The target is coenzyme PQQ synthesis protein D (PqqD) from Clostridia, or possibly one domain of it: MKLKKEFLCHTTDQEAMLVPTGRAGFAGLVRGNKTLGIILNLLEKETTEAEIIAAMKARFDAPEEVLARDVRTALQNLRDVGALAE

The starting antibody Fv, with its heavy chain (HC) and light chain (LC) each numbered sequentially, is: VH: EVQLVESGGGVVQPGRSLRLSCAASGFTFSDYDMHWVRQAPGKGPEWVAVILRSGGLTHSADSVKGRFTISRDNSFNTLYLQMNSLGPEDTAVYYCARARHYESGVNLYDYFDFWGQGTLVTVSS VL: QSVLTQPPSVSGAPGQRVTISCTGSSSNPGYLNYVHWYQQLPGRAPKLLIFDNNRSSSGVPDRFSGSKSGTSASLAITGLQTEDEAYYYCQSNHGLIVSAVFGGGTKVTVL

All structures and binding outcomes here are computed predictions, not assay measurements.

What happens when HC Asp33 changes to Thr? This CDR-H1 aspartate forms a salt bridge with target Arg31 but also lies near the like charge of target Glu15.

Result: The prediction is essentially unchanged, and the starting design remains the parent. Thr33 only grazes Arg31, while HC Arg53 moves away from that arginine and hydrogen-bonds to target Gln14. Relief from repulsion may offset the lost bridge.

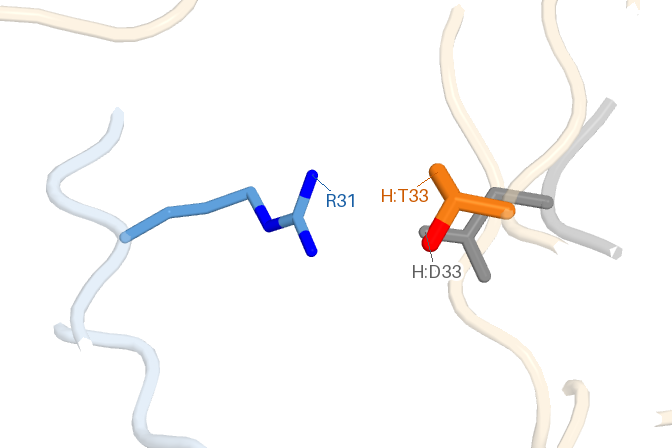
HC Asp33 to Thr beside target Arg31, with the old side chain in gray, the new one in orange and the target in blue. In every panel, a dashed line is a polar contact in that particular model; the text goes by what most predictions agree on, which may be fewer bonds.

What does HC Asn107 to Tyr do? In CDR-H3, the asparagine hydrogen-bonds to the backbone of target Arg31.

Result: The edit is expected to enhance affinity, and this candidate becomes the parent. Tyr107 gives up that bond, packs against target Val30, Leu36 and Asn77, and hydrogen-bonds to the backbone of target Ala74. The ring probably suits this largely nonpolar patch between strand and helices, while its hydroxyl can satisfy a polar partner.

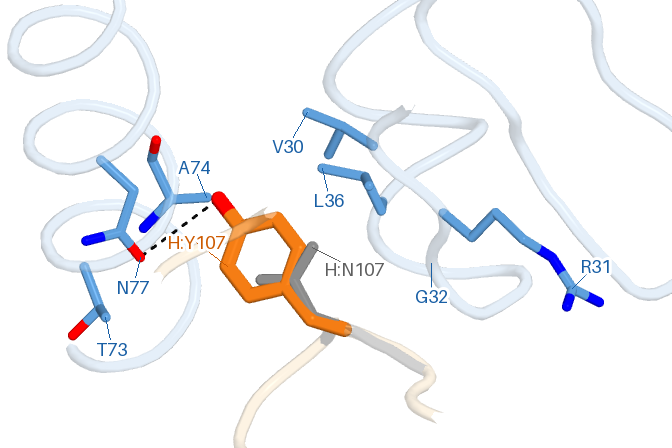
HC Asn107 to Tyr among target Val30, Arg31, Leu36, Ala74 and Asn77.

How does HC Arg53 to Phe fare? In the parent, this CDR-H2 arginine makes a salt bridge with target Glu15, although it is also close to the positive target Arg31.

Result: The predicted effect is negative, so the parent stays. Phe53 rests against Glu15 but cannot pair with its charge, which likely costs more than removing the repulsion saves.

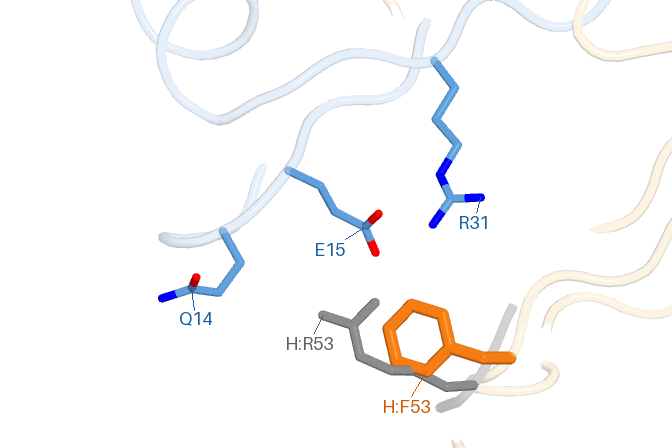
HC Arg53 to Phe near target Gln14, Glu15 and Arg31.

What follows from HC Glu103 to Tyr? This CDR-H3 glutamate hydrogen-bonds to Asn33, in a target loop.

Result: The candidate is expected to be a much weaker binder and is dropped. The model cannot place it reliably on the target, so there are no new contacts to read. A bulky ring may be unable to reproduce the carboxylate's bond.

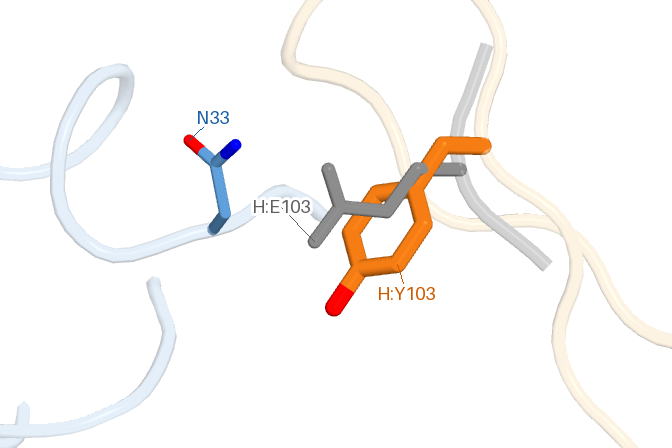
HC Glu103 to Tyr with target Asn33.

What if HC Tyr107 to Leu is paired with LC Ile97 to Gly? The tyrosine lies against target Val30, Leu36 and Asn77 and bonds to the Ala74 backbone. The isoleucine, in CDR-L3, covers target Phe26 and Gly28.

Result: The candidate comes out about level in the prediction, and the parent is retained. Leu107 packs only on Asn77, and Gly97 just brushes target Leu29. HC Val106 gains contact with Ala74, but HC His59 loses its hold on target Ala27 and Gly28. The contacts do not explain why this thinner interface holds up.

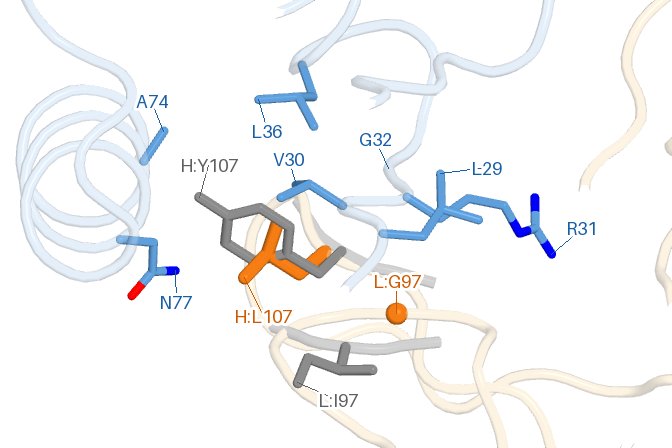
HC Tyr107 to Leu and LC Ile97 to Gly, with target Leu29, Val30, Leu36, Ala74 and Asn77.

And HC Tyr107 to Arg? This puts a positive charge in place of the ring that contacts target Val30, Leu36, Ala74 and Asn77.

Result: The predicted effect is strongly negative, and Tyr107 stays. Arg107 bonds to the backbone of target Arg31, as the original asparagine does, but leaves the patch uncovered. HC Leu52 also loses contact with Arg31. Since leucine is tolerated in the previous pair, the likely trouble is a charge beside nonpolar surface and near another arginine.

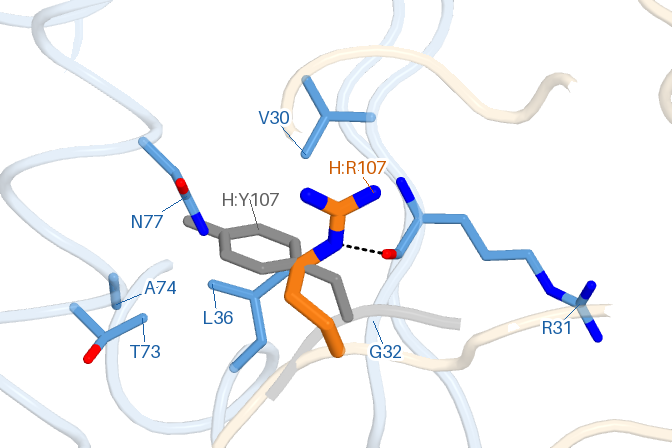
HC Tyr107 to Arg among target Val30, Arg31, Leu36, Ala74 and Asn77.

What comes of HC Arg53 to Lys together with LC Ile97 to Phe? The arginine pairs with target Glu15, and the isoleucine sits on target Phe26 and Gly28.

Result: Predicted affinity hardly moves, so neither edit is kept. Lys53 retains the charge but makes only slight contact with Glu15, while Phe97 extends the packing to target Leu29 and Val81. A loss and a gain may cancel, or both edits may matter little.

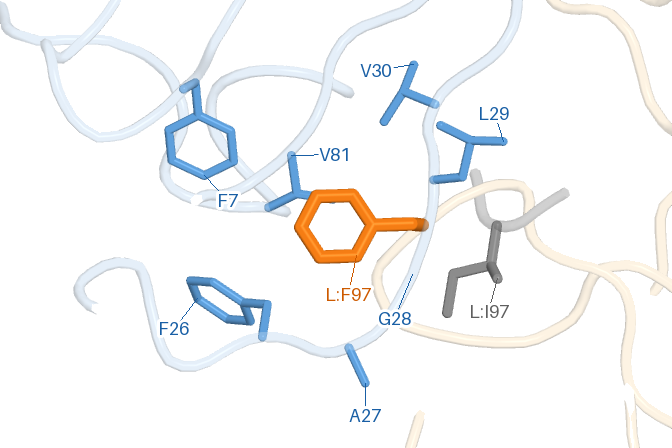
LC Ile97 to Phe with target Phe26, Gly28, Leu29 and Val81.

How do HC Leu57 to Asp and LC Ile97 to Tyr work out? Leu57, in CDR-H2, lies on the target strand residues His10 and Met17. Ile97 contacts target Phe26 and Gly28.

Result: The pair falls far behind in the prediction and is set aside. Tyr97 preserves the isoleucine's contacts, whereas Asp57 loses His10 and holds a carboxylate against Met17. Shielding that charge from water is the more plausible cost, though the edits are not tested separately.

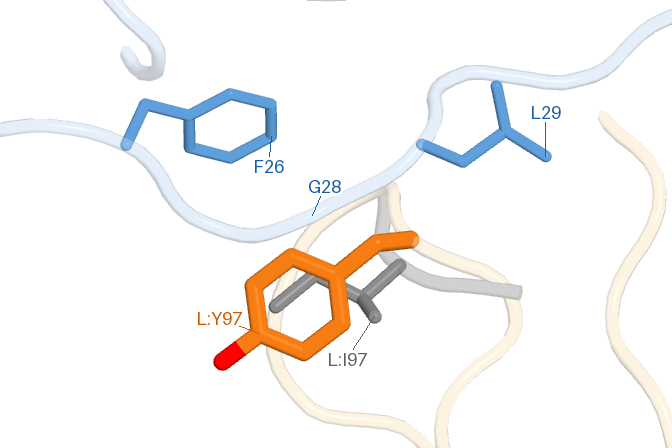
LC Ile97 to Tyr with target Phe26, Gly28 and Leu29.

What is the effect of HC His59 to Leu with HC Leu108 to Gln? His59, in CDR-H2, packs on target Gly28 and Leu29 and hydrogen-bonds to the backbone of Ala27 and Leu29. Leu108, in CDR-H3, touches target Glu15, Arg31, Gly32 and Asn33 and pairs backbone to backbone with Arg31.

Result: These edits are expected to reduce affinity sharply, and the parent stands. Leu59 keeps the packing, but its side chain cannot hydrogen-bond. Gln108 keeps the backbone pairing and adds a bond to Arg31, yet loses Glu15 and Asn33. Either set of losses could be responsible.

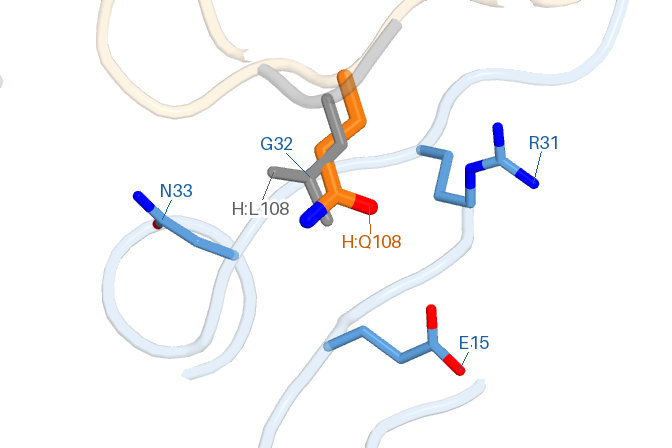
HC Leu108 to Gln with target Glu15, Arg31, Gly32 and Asn33.

What about HC Gly105 to Leu plus HC Leu108 to Glu? The CDR-H3 glycine lightly touches target Asn33, and Leu108 lies along target Arg31 to Asn33 and against Glu15.

Result: A much weaker binder is predicted, and both edits are discarded. No dependable bound arrangement emerges. The loop may need glycine's small size and flexibility, or Glu108 may be repelled by Glu15 despite the nearby arginine.

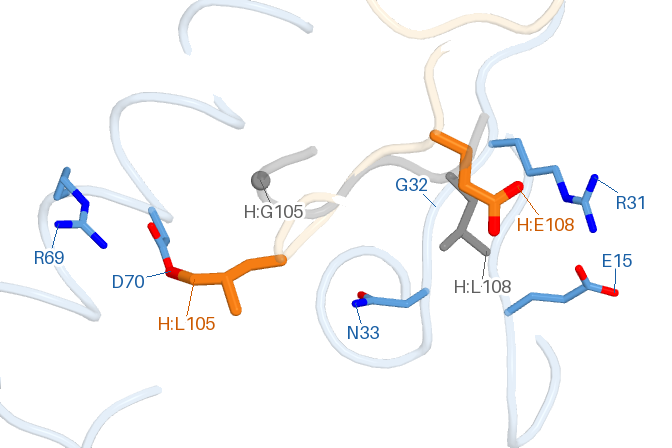
HC Gly105 to Leu and HC Leu108 to Glu, with target Glu15, Arg31, Asn33, Arg69 and Asp70.

What happens with HC Leu52 to Tyr and LC Val98 to Arg? Leu52, in CDR-H2, contacts target Met17 and Arg31. Val98, in CDR-L3, packs on target Leu29 and Arg31 and shares a backbone hydrogen bond with Leu29.

Result: The predicted effect is large and negative, leaving the parent in place. Tyr52 touches Met17 alone. Arg98 loses both the bond and the packing with Leu29 and brings its charge close to Arg31. Repulsion is a likely contributor, although the larger side chain at HC 52 may share the blame.

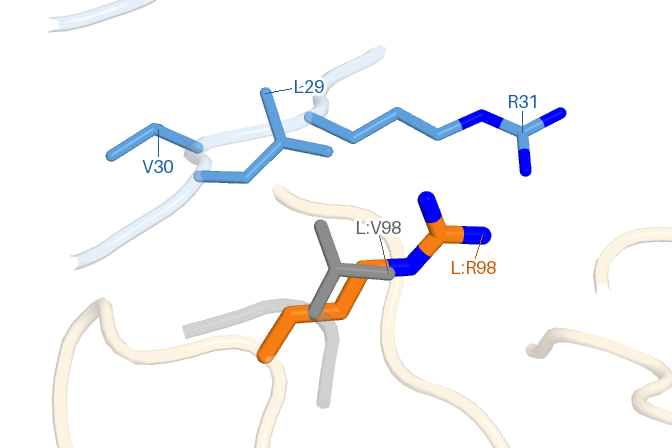
LC Val98 to Arg with target Leu29, Val30 and Arg31.

How does the combination of HC Leu57 to Phe and HC Leu108 to Thr fare? Leu57 rests on target His10 and Met17. Leu108 pairs with the backbone of target Arg31 and packs on Glu15 and the Arg31 to Asn33 stretch.

Result: This candidate comes out ahead in the prediction and becomes the parent. Phe57 spreads onto target Val19 and Leu29 as well, and Thr108 keeps the backbone pairing while adding hydrogen bonds to Arg31. HC Leu52 now reaches Leu29, and HC His101 packs on Arg31. Wider nonpolar coverage and a compact polar side chain both seem helpful, but the credit cannot be divided.

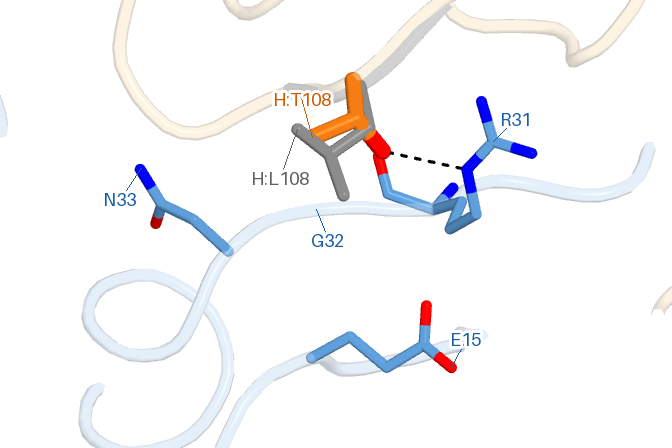
HC Leu108 to Thr with target Glu15, Arg31, Gly32 and Asn33.

What does HC His59 to Ile do on its own? In this parent, the histidine packs on target Gly28 and Leu29 without its earlier hydrogen bonds.

Result: The edit is expected to reduce affinity, so His59 stays. Ile59 touches the same residues, but HC Phe57 loses contact with Leu29. The branched side chain may disturb its neighbour's fit where the flat imidazole does not.

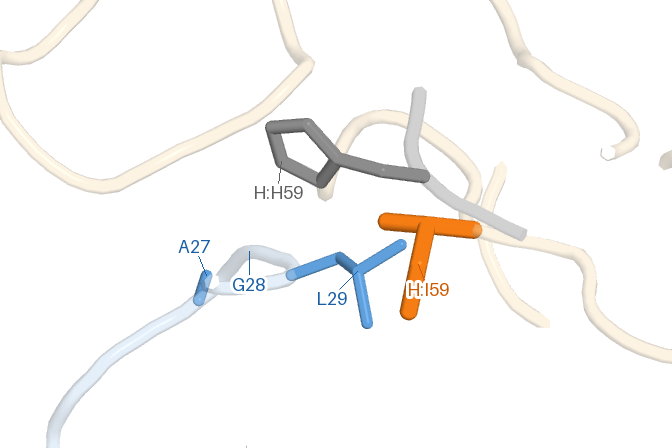
HC His59 to Ile with target Ala27, Gly28 and Leu29.

What if HC Thr108 to Ser accompanies LC Val98 to Asp? Thr108 hydrogen-bonds to target Arg31 and packs on Gly32. Val98 bonds to the backbone of target Leu29 and lies against Leu29 and Arg31.

Result: The candidate lands far behind in the prediction and is not carried forward. Its position on the target is too uncertain to interpret. Serine keeps the hydroxyl and sheds only a methyl, so a charge beside Leu29 is the stronger suspect, though this pair cannot settle the matter.

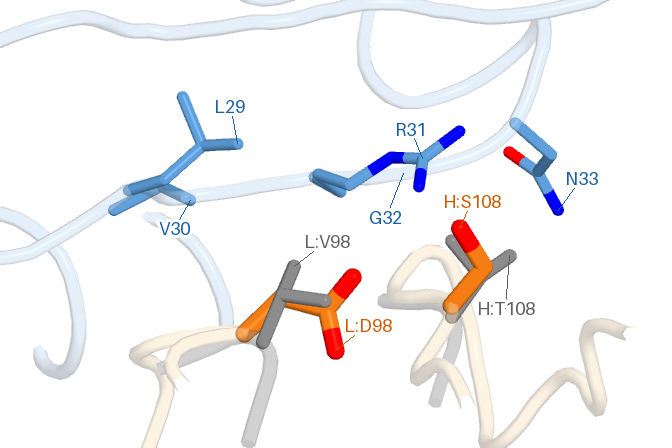
HC Thr108 to Ser and LC Val98 to Asp, with target Leu29 through Asn33.

What follows from HC Ser54 to Val with LC Gly30 to Arg? Neither the CDR-H2 serine nor the CDR-L1 glycine makes steady contact with the target.

Result: The candidate is expected to be a stronger binder and takes over as the parent. Val54 packs on target Thr12, Glu15 and Met17, while Arg30 only skims target Asn77. The valine's added surface is the more visible explanation, but a contribution from the arginine is not excluded.

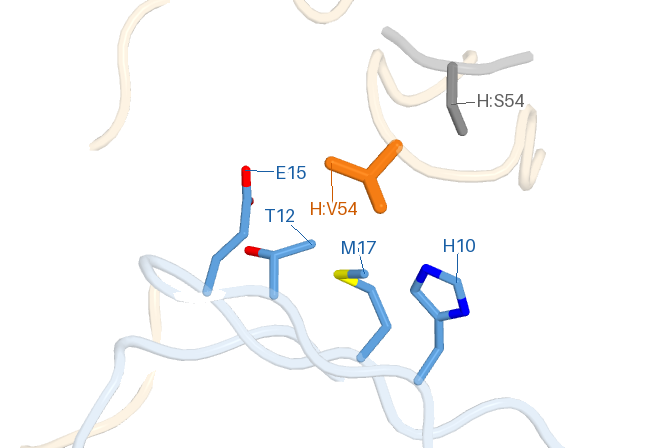
HC Ser54 to Val with target His10, Thr12, Glu15 and Met17.

How do HC Leu52 to Trp and HC His59 to Phe fare together? Leu52 contacts target Met17, Leu29 and Arg31, and His59 lies on target Gly28 and Leu29.

Result: The predicted effect is strongly negative, and the parent is kept. Phe59 adds target Pro20, but Trp52 retains only Met17. HC Val54 loses Glu15 and Met17, and HC Phe57 loses Leu29. The larger rings probably crowd CDR-H2 out of its close fit.

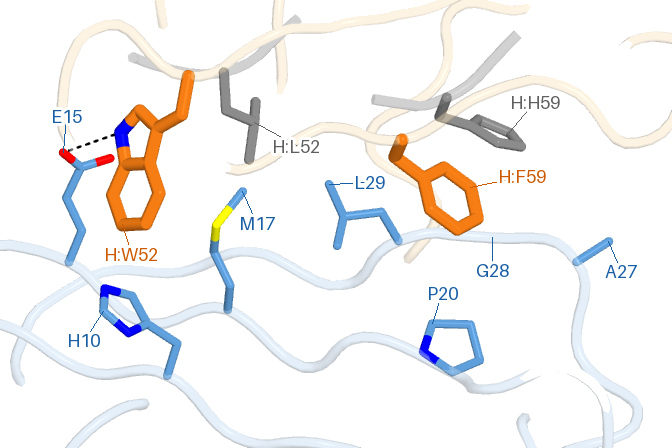
HC Leu52 to Trp and HC His59 to Phe, with target Glu15, Met17, Pro20, Gly28 and Leu29.

The best design carries HC Ser54 to Val, Leu57 to Phe, Asn107 to Tyr and Leu108 to Thr, plus LC Gly30 to Arg. It has a confidently modelled interface and comes out far ahead of the start in the prediction. Its sequence is: VH: EVQLVESGGGVVQPGRSLRLSCAASGFTFSDYDMHWVRQAPGKGPEWVAVILRVGGFTHSADSVKGRFTISRDNSFNTLYLQMNSLGPEDTAVYYCARARHYESGVYTYDYFDFWGQGTLVTVSS VL: QSVLTQPPSVSGAPGQRVTISCTGSSSNPRYLNYVHWYQQLPGRAPKLLIFDNNRSSSGVPDRFSGSKSGTSASLAITGLQTEDEAYYYCQSNHGLIVSAVFGGGTKVTVL

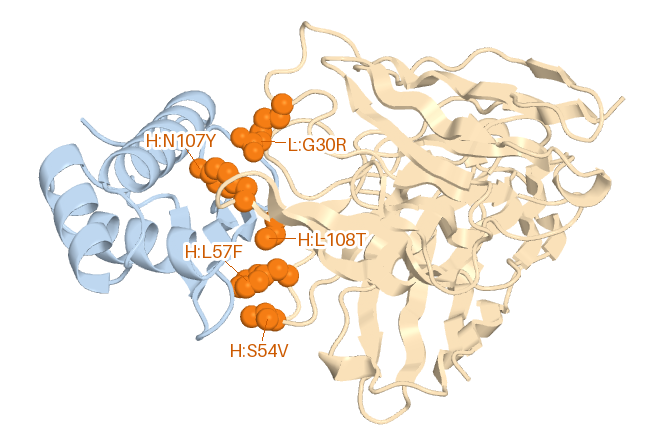
The final complex, with the target in pale blue, the binder in pale orange and the side chains that differ from the start as orange spheres.

The predictions favor a binder that follows the backbone of target Leu29 to Asn33, hydrogen-bonding through LC Val98, HC Thr108 and HC Val106. Target Arg31 is the polar centre, met by HC Asp33, His101, Thr108 and Asp110, although Asp33 appears replaceable. Nearby, the predictions prefer a positive side chain at HC 53 for target Glu15 and glutamate at HC 103 for target Asn33.

On either side, they favor uncharged packing. HC 107 suits tyrosine against target Val30, Leu36, Ala74 and Asn77, the only gain traced to a single edit. The target surface around His10, Met17, Val19 and Leu29 suits an aromatic ring at HC 57, with compact nonpolar residues at HC 52 and 54 and histidine at HC 59. LC 97 seems more forgiving.

The predictions argue against arginine at HC 107, aromatic rings at HC 53 or 103, and isoleucine at HC 59. With less certainty, because the evidence comes from paired edits, they also disfavor charges at HC 57 or LC 98, large rings at HC 52, leucine at HC 105, and long polar side chains at HC 108.